Researcher: The target is an antitoxin from Azospirillum: MATRHEDSPEHKKAHDLAEQALDKAAGGDPRKARDLIEEAKSIDPKIGEEMAREAAEDQKKADKFVDKTDR

The starting nanobody, numbered sequentially along its chain, is: QVQLQESGGGLVQAGGSLRLSCAASGNIFEFFPSGWYRQAPGKEREFVAGIALFDGTTYADSVKGRFTISRDNAKNTVYLQMNSLKPEDTAVYYCAVRIRRRGSRGGSKNYWGQGTQVTVSS

The predicted pose of the binder on its target:
Amino acid sequence: MATRHEDSPEHKKAHDLAEQALDKAAGGDPRKARDLIEEAKSIDPKIGEEMAREAAEDQKKADKFVDKTDR
Amino acid sequence: QVQLQESGGGLVQAGGSLRLSCAASGNIFEFFPSGWYRQAPGKEREFVAGIALFDGTTYADSVKGRFTISRDNAKNTVYLQMNSLKPEDTAVYYCAVRIRRRGSRGGSKNYWGQGTQVTVSS
Repeated sequence: MATRHEDSPEHKKAHDLAEQALDKAAGGDPRKARDLIEEAKSIDPKIGEEMAREAAEDQKKADKFVDKTDR
Repeated sequence: QVQLQESGGGLVQAGGSLRLSCAASGNIFEFFPSGWYRQAPGKEREFVAGIALFDGTTYADSVKGRFTISRDNAKNTVYLQMNSLKPEDTAVYYCAVRIRRRGSRGGSKNYWGQGTQVTVSS
């Protein structure tokens, strides 16, 4: 039975670093954001592919924009 | 505070080209999905082209092969190169970015520019 990659401590740490990177980017610090992404990728190389897949799914939501709470 | 400013619209004859620009106050396009939408009179706003983290691009079928989205992270700018323009491309073009913050997990906020008019005449 295959182990669950998403449950590994390395994956969880890399995902947390990637989430911190997005917070830094949103806060106007793209250099720190880039550094955090590089750290996340060094820990779990697949995190970049996962983040790209999540972004593509979010892009689909923008195609069908319904702004129920955008005020 | 995210502010987006489109430019590059105008009047062009069918078969011509235009390049739209969308500038942001911060370097958000490197990390967050962004793109171009358009709205013609009497029609709903429709997706045109998008660019996401790691340069993933997506195009509406009606513009594939004619339009190219790109970005320049040093200038905090996303571009839409529009070639072989048709009267059917006439619309107000909007740029948008979808930003997720850690405390808003499961939700996102779209930021829109004010739009730039593109008019393609025969």

Modeller: Every structure here is computed, and the binding outcomes are predicted from those structures, not measured.

Researcher: Does binding get worse or better with Phe54→Ile + Gly56→Val, in CDR2?

Modeller: Better, the predictions say. Phe54 lay against target Gly48 and Met51; isoleucine touches Gly48 and Glu49, while valine reaches target Ala52, which glycine did not. The pose shifts, adding a hydrogen bond from binder Tyr37 to target Asp63 and a salt bridge from binder Arg98 to target Asp58. Neither substitution can be credited alone, and both enter the baseline.

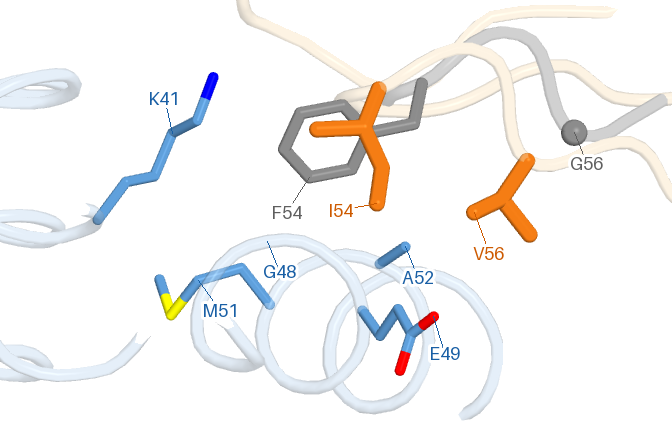
Phe54→Ile + Gly56→Val near target Gly48, Glu49, Met51 and Ala52, with old side chains gray, new ones orange and target residues blue. Here and below, any dashes link polar atoms that lie close in one sampled model; the text counts only contacts that most of the models share.

Researcher: What is the binding consequence of Arg100→Val, in CDR3?

Modeller: Reduced predicted binding. Arginine formed a salt bridge with target Glu19, whereas valine only grazes target Leu22. Binder Arg98 also loses its hold on target Asp58, so the cost may extend beyond position 100.

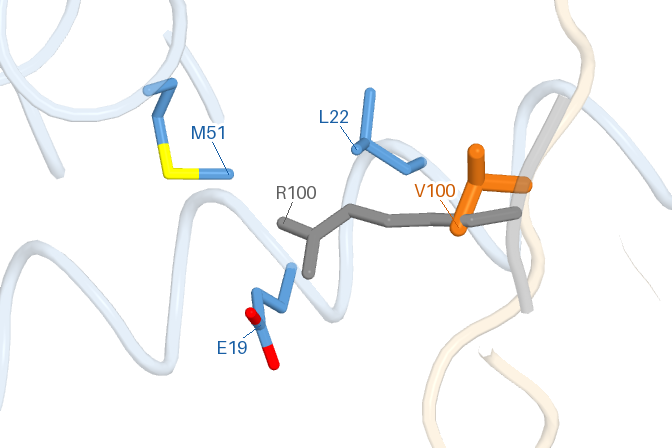
Arg100→Val with target Glu19, Leu22 and Met51.

Researcher: Is Arg100→Ser tighter or looser than the baseline?

Modeller: Neither; predicted affinity is about the same. Serine also gives up the bridge to target Glu19, merely brushing Leu22 and Ala26, but binder Arg98 keeps its contacts. The Glu19 bridge therefore looks dispensable, and valine's branched, nonpolar shape may have been the problem. Arginine stays.

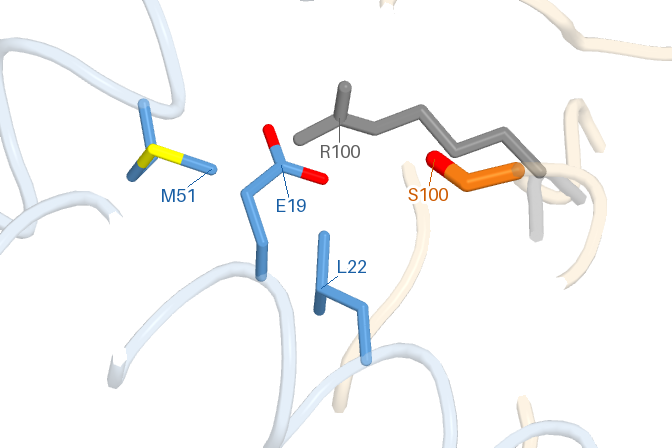
Arg100→Ser with target Glu19, Leu22 and Met51.

Researcher: Does Phe31→Met, in CDR1, disrupt association?

Modeller: Yes, severely, in the prediction. The ring rested on target Ala25, Pro30, Ala33 and Arg34, and with methionine no reliable pose emerges. A flexible hydrophobic chain apparently cannot replace a flat ring there.

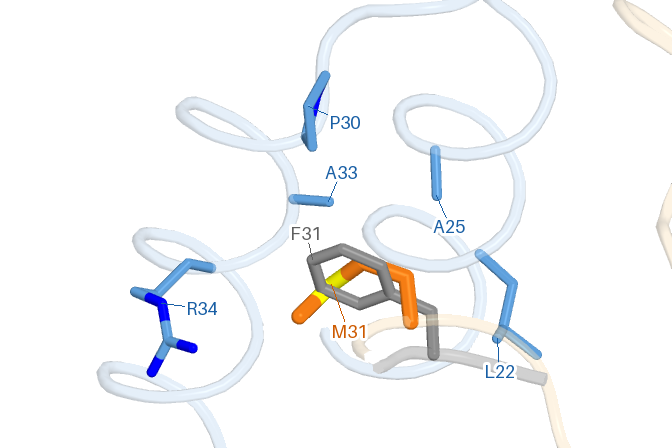
Phe31→Met with target Ala25, Pro30, Ala33 and Arg34.

Researcher: What affinity change is expected for Ile99→Leu, in CDR3?

Modeller: A decrease. Isoleucine only skimmed target Ala26, leucine makes no lasting contact, and binder Ile54 loses target Glu49. These small differences do not clearly explain the drop.

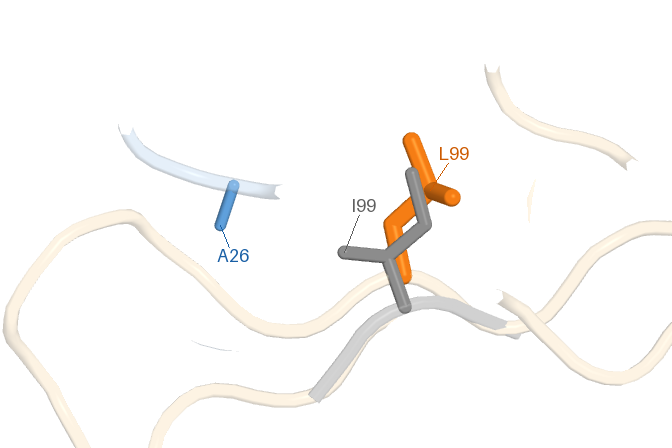
Ile99→Leu with target Ala26.

Researcher: Is binding worse or better with Phe32→Met + Ile54→His?

Modeller: Worse, by prediction. In CDR1, methionine keeps phenylalanine's contacts with target Leu22, Ala25 and Ala26. Histidine keeps target Gly48 but trades Glu49 for Lys41. The pose moves, and binder Tyr37 loses its hydrogen bond to target Asp63. Either substitution could be responsible.

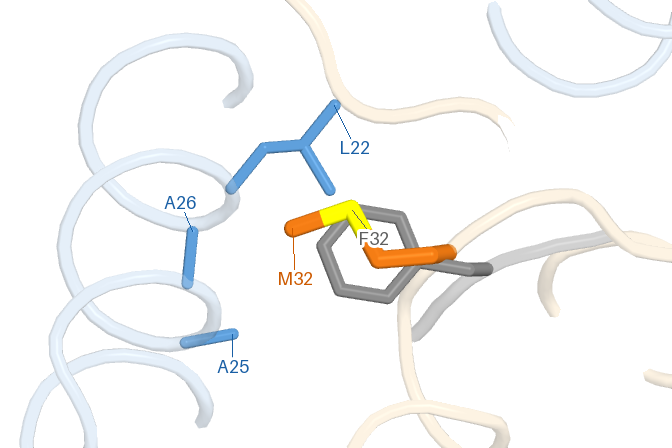
Phe32→Met with target Leu22, Ala25 and Ala26.

Researcher: What do Val56→Tyr + Arg101→Leu do to binding?

Modeller: They leave predicted binding essentially unaltered. Tyrosine extends valine's contact with target Ala52 to Glu49 and Arg53, while leucine in CDR3 gives up arginine's contact with target Ala26. In a shifted pose, binder Arg100 gains a bridge to target Asp23 and Arg98 loses its bridge to Asp58. Gains and losses may cancel, and the baseline stands.

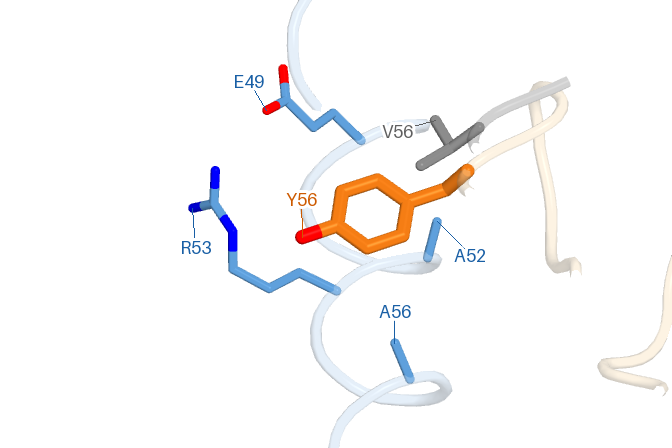
Val56→Tyr with target Glu49, Ala52 and Arg53.

Researcher: Is Glu30→Gln + Ser108→Tyr tighter or looser?

Modeller: Far looser, as modelled, with no dependable pose. Glu30, in CDR1, formed a salt bridge with target Arg34, which neutral glutamine cannot do. Ser108, in CDR3, hardly touched target Asp58, but tyrosine is much bulkier. This trial cannot separate lost charge from added bulk.

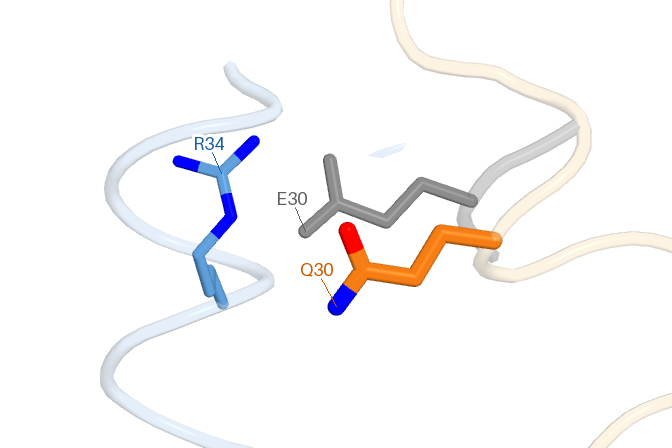
Glu30→Gln with target Arg34.

Researcher: Do Phe31→Trp + Phe32→Tyr disrupt association?

Modeller: Yes, the predicted disruption is large, and the binder cannot be placed with confidence. The two phenylalanines covered a mostly nonpolar patch including target Leu22, Ala25, Ala26, Pro30 and Ala33. Aromatic character alone seems insufficient: the larger indole, the added hydroxyl or both may fit poorly.

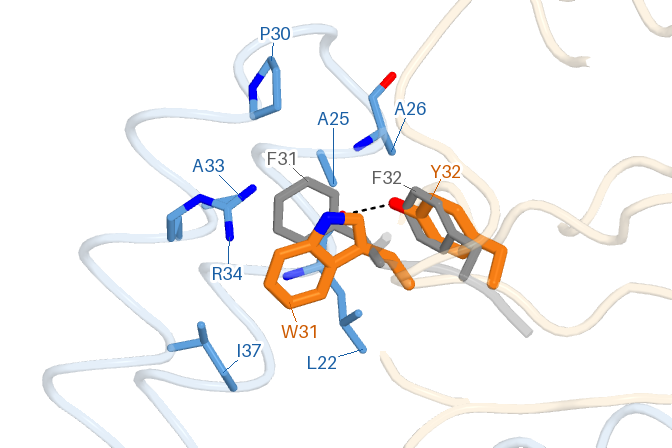
Phe31→Trp + Phe32→Tyr with target Leu22, Ala25, Ala26, Pro30, Ala33 and Arg34.

Researcher: How is affinity expected to change with Ser108→Val?

Modeller: It decreases, and the pose becomes uncertain. Serine's faint contact with target Asp58 explains little, though the loop may need a small, polar residue here. This also suggests that Ser108→Tyr could have contributed to the earlier loss.

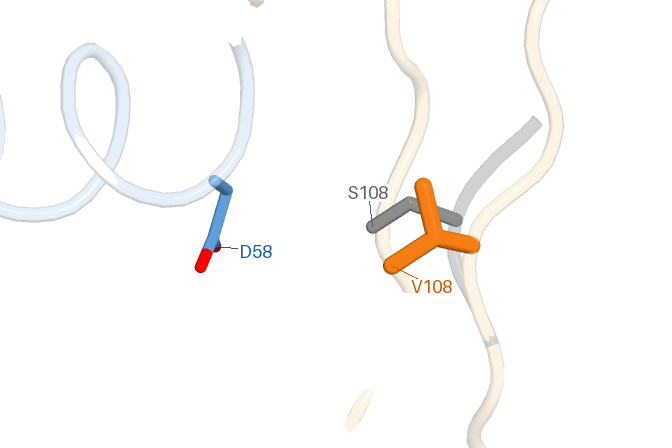
Ser108→Val with target Asp58.

Researcher: Does Phe31→Asp make binding worse or better?

Modeller: Much worse, according to the prediction, which finds no trustworthy pose. Aspartate might in principle pair with target Arg34, but it removes the ring and brings a charge to target Ala25, Pro30 and Ala33, which probably need nonpolar cover.

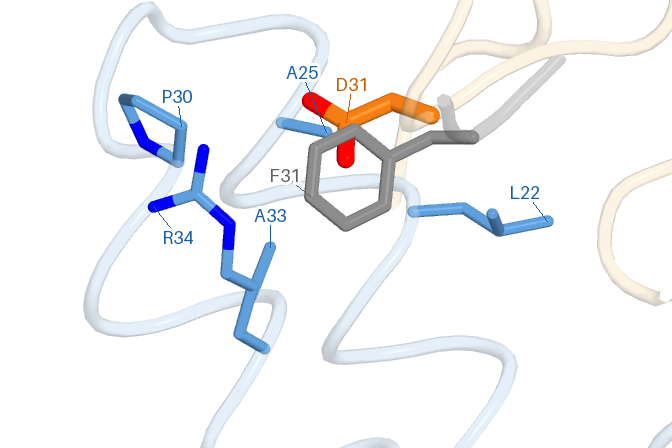
Phe31→Asp, laid onto the baseline pose, with target Ala25, Pro30, Ala33 and Arg34.

Researcher: What is the consequence of Arg101→Ala?

Modeller: Enhanced predicted binding, so alanine joins the baseline. Arginine touched target Ala26, and alanine has no persistent contact. Elsewhere, binder Arg100 gains target Leu22 and Ile54 swaps Glu49 for Ile37 and Lys41, while binder Tyr37 loses its hydrogen bonds to target Gln59 and Asp63. The benefit looks indirect; perhaps a short side chain lets CDR3 settle better.

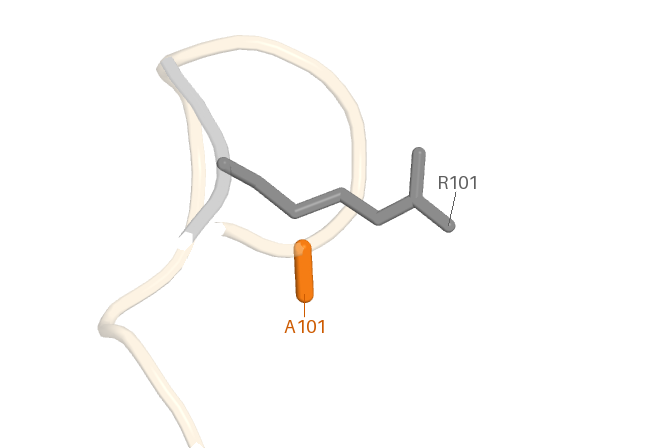
Arg101→Ala, with the old binder laid onto the new pose and no target residue close enough to draw.

Researcher: Is Leu53→Phe + Ser104→Arg a tighter or looser binder?

Modeller: Looser, in the models. In CDR2, leucine touched target Ile37 and Met51; phenylalanine keeps Ile37 but exchanges Met51 for Gly48. In CDR3, arginine loses serine's light touch on target Asp23. Binder Tyr37 regains its hydrogen bonds, but binder Ala52 and Ile54 lose contacts. The ring may crowd CDR2, though its effect is not isolated.

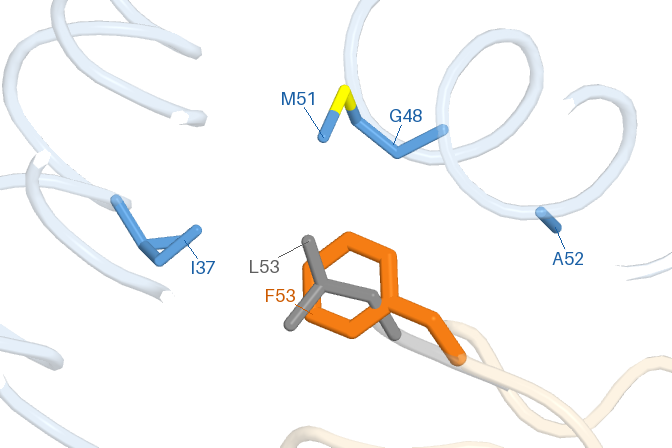
Leu53→Phe with target Ile37, Gly48 and Met51.

Researcher: Do Pro33→Leu + Lys109→Arg disrupt association?

Modeller: No, they are predicted to promote it, and both are carried forward. In CDR1, proline touched target Ala55, and leucine reaches Gln59 too. Binder Tyr37 recovers its bond to target Asp63, and Ile54 returns to Glu49. Neither residue at 109, in CDR3, steadily contacts the target. Leucine's reach is a plausible explanation, but arginine could act indirectly.

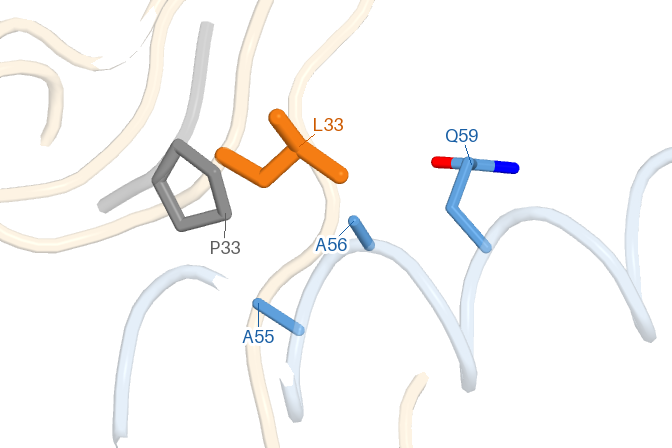
Pro33→Leu with target Ala55, Ala56 and Gln59.

Researcher: What affinity change is expected for Glu30→Val + Phe31→Glu?

Modeller: A large decrease, with no credible pose. The pair removes both the original bridge to target Arg34 and the ring on target Ala25, Pro30 and Ala33. Moving the acid one position along does not appear to compensate, consistent with Phe31→Asp.

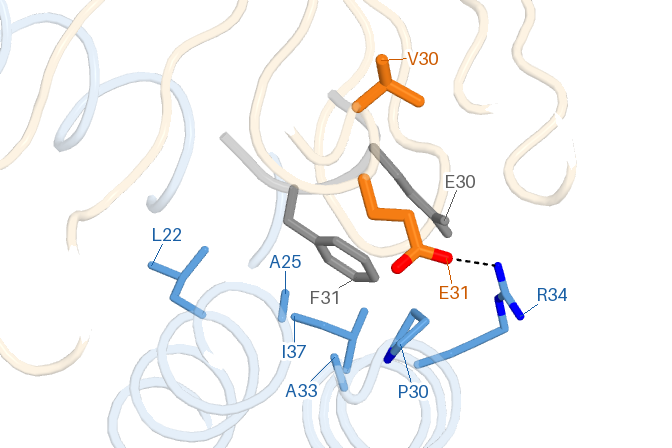
Glu30→Val + Phe31→Glu with target Ala25, Pro30, Ala33 and Arg34.

Researcher: Is binding worse or better with Ile54→Phe + Arg109→Lys?

Modeller: Far worse, as predicted. Both restore starting residues. Isoleucine touched target Gly48 and Glu49, but phenylalanine keeps only Gly48, and the pose shifts. Position 109 still has no steady contact. The ring may be too bulky against this helix, although a role for Arg109 cannot be excluded.

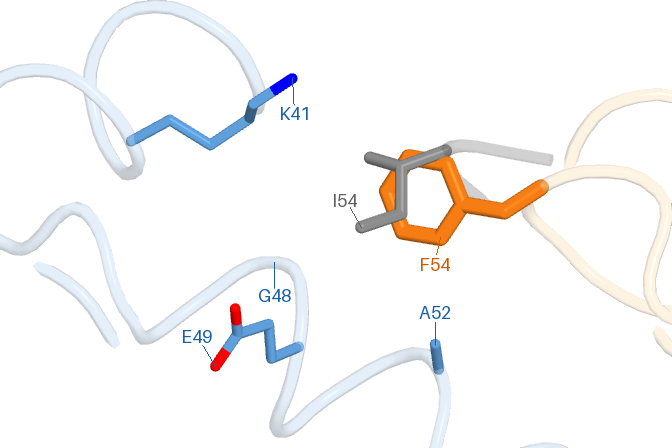
Ile54→Phe with target Lys41, Gly48, Glu49 and Ala52.

Researcher: What does Leu33→Asp do to binding?

Modeller: It sharply reduces predicted binding and leaves the pose unresolved. Leucine sat against target Ala55 and Gln59. Aspartate is shorter and charged, and probably suits neither that surface nor the nearby target Asp58.

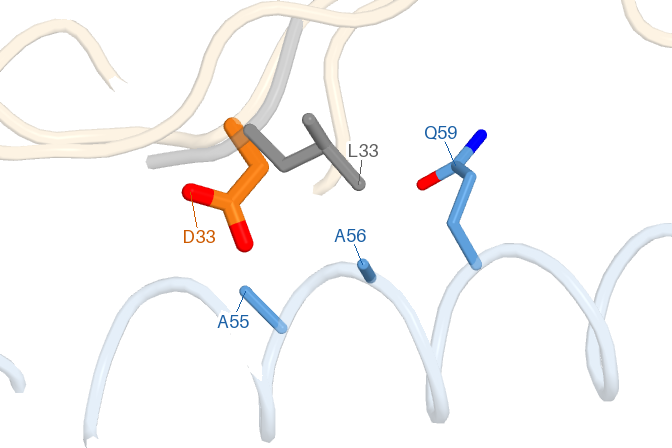
Leu33→Asp with target Ala55, Ala56 and Gln59.

Researcher: Is Ile54→Ala tighter or looser than the baseline?

Modeller: Tighter, by prediction, and it becomes the baseline. Alanine keeps isoleucine's contacts with target Gly48 and Glu49, while binder Leu53 gains Gly48 and Val56 gains Glu49. A small side chain probably lets CDR2 lie closer to the helix, which fits the losses in the pairs containing histidine or phenylalanine here.

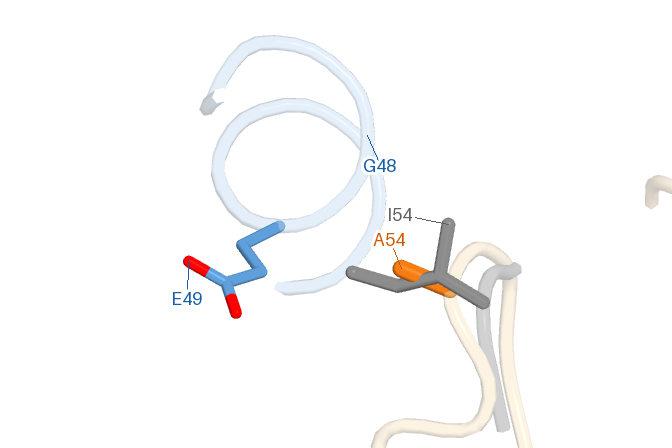
Ile54→Ala with target Gly48 and Glu49.

Researcher: Does Arg100→Lys disrupt association?

Modeller: No, predicted association is about the same. Arginine bridged target Glu19 and Asp23 and touched Leu22. Lysine keeps only the Glu19 bridge, while binder Phe31 gains target Ile37. As with serine, the position tolerates a polar replacement, and the baseline keeps arginine.

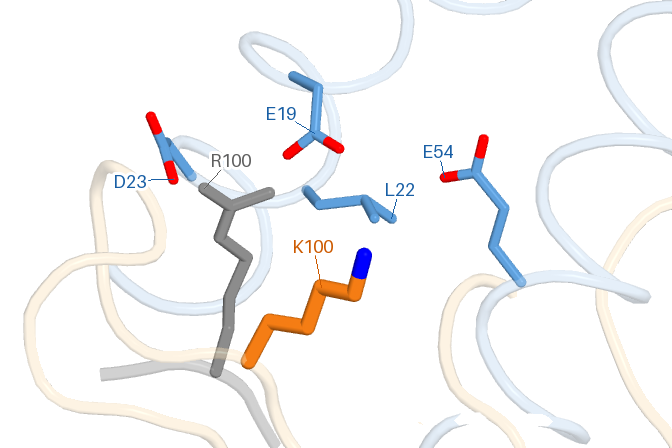
Arg100→Lys with target Glu19, Leu22 and Asp23.

Researcher: Which design is best overall?

Modeller: The one carrying Pro33→Leu + Phe54→Ala + Gly56→Val + Arg101→Ala + Lys109→Arg. It is predicted to bind far better than the start, with a confidently modelled interface: QVQLQESGGGLVQAGGSLRLSCAASGNIFEFFLSGWYRQAPGKEREFVAGIALADVTTYADSVKGRFTISRDNAKNTVYLQMNSLKPEDTAVYYCAVRIRARGSRGGSRNYWGQGTQVTVSS

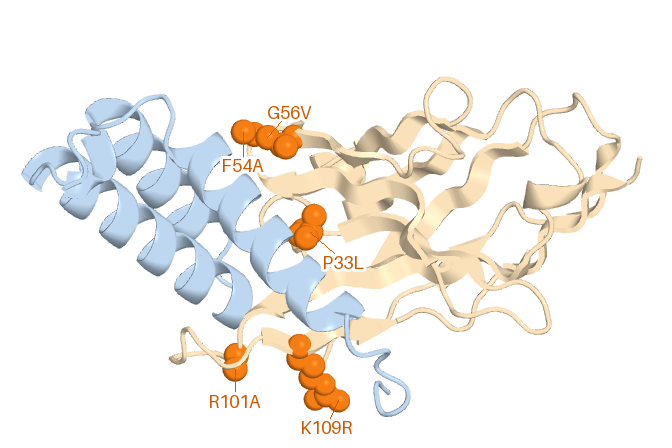
The final complex, with the target pale blue, the binder pale orange and side chains that differ from the start as orange spheres.

Researcher: What does this target want from a binder?

Modeller: The predictions favor a hydrophobic CDR1: Phe31 on target Ala25, Pro30 and Ala33, Phe32 on Leu22, Ala25 and Ala26, and Leu33 on Ala55 and Gln59. Binder Glu30 pairs with target Arg34, though it was never changed alone. In CDR2, they favor a small residue at 54, flanked by Leu53 and Val56, against the target helix from Gly48 to Ala52.

Polar contacts complete the modelled interface: binder Tyr37 with target Asp63, Arg98 with Asp58, and Arg100 with Glu19 and Asp23. Position 100 also accepts serine or lysine, and 101 does better with alanine than arginine. The predictions argue against replacing Phe31, putting an acid at 33, leucine at 99 or valine at 100 or 108, and, less certainly, rings at 53 or 54.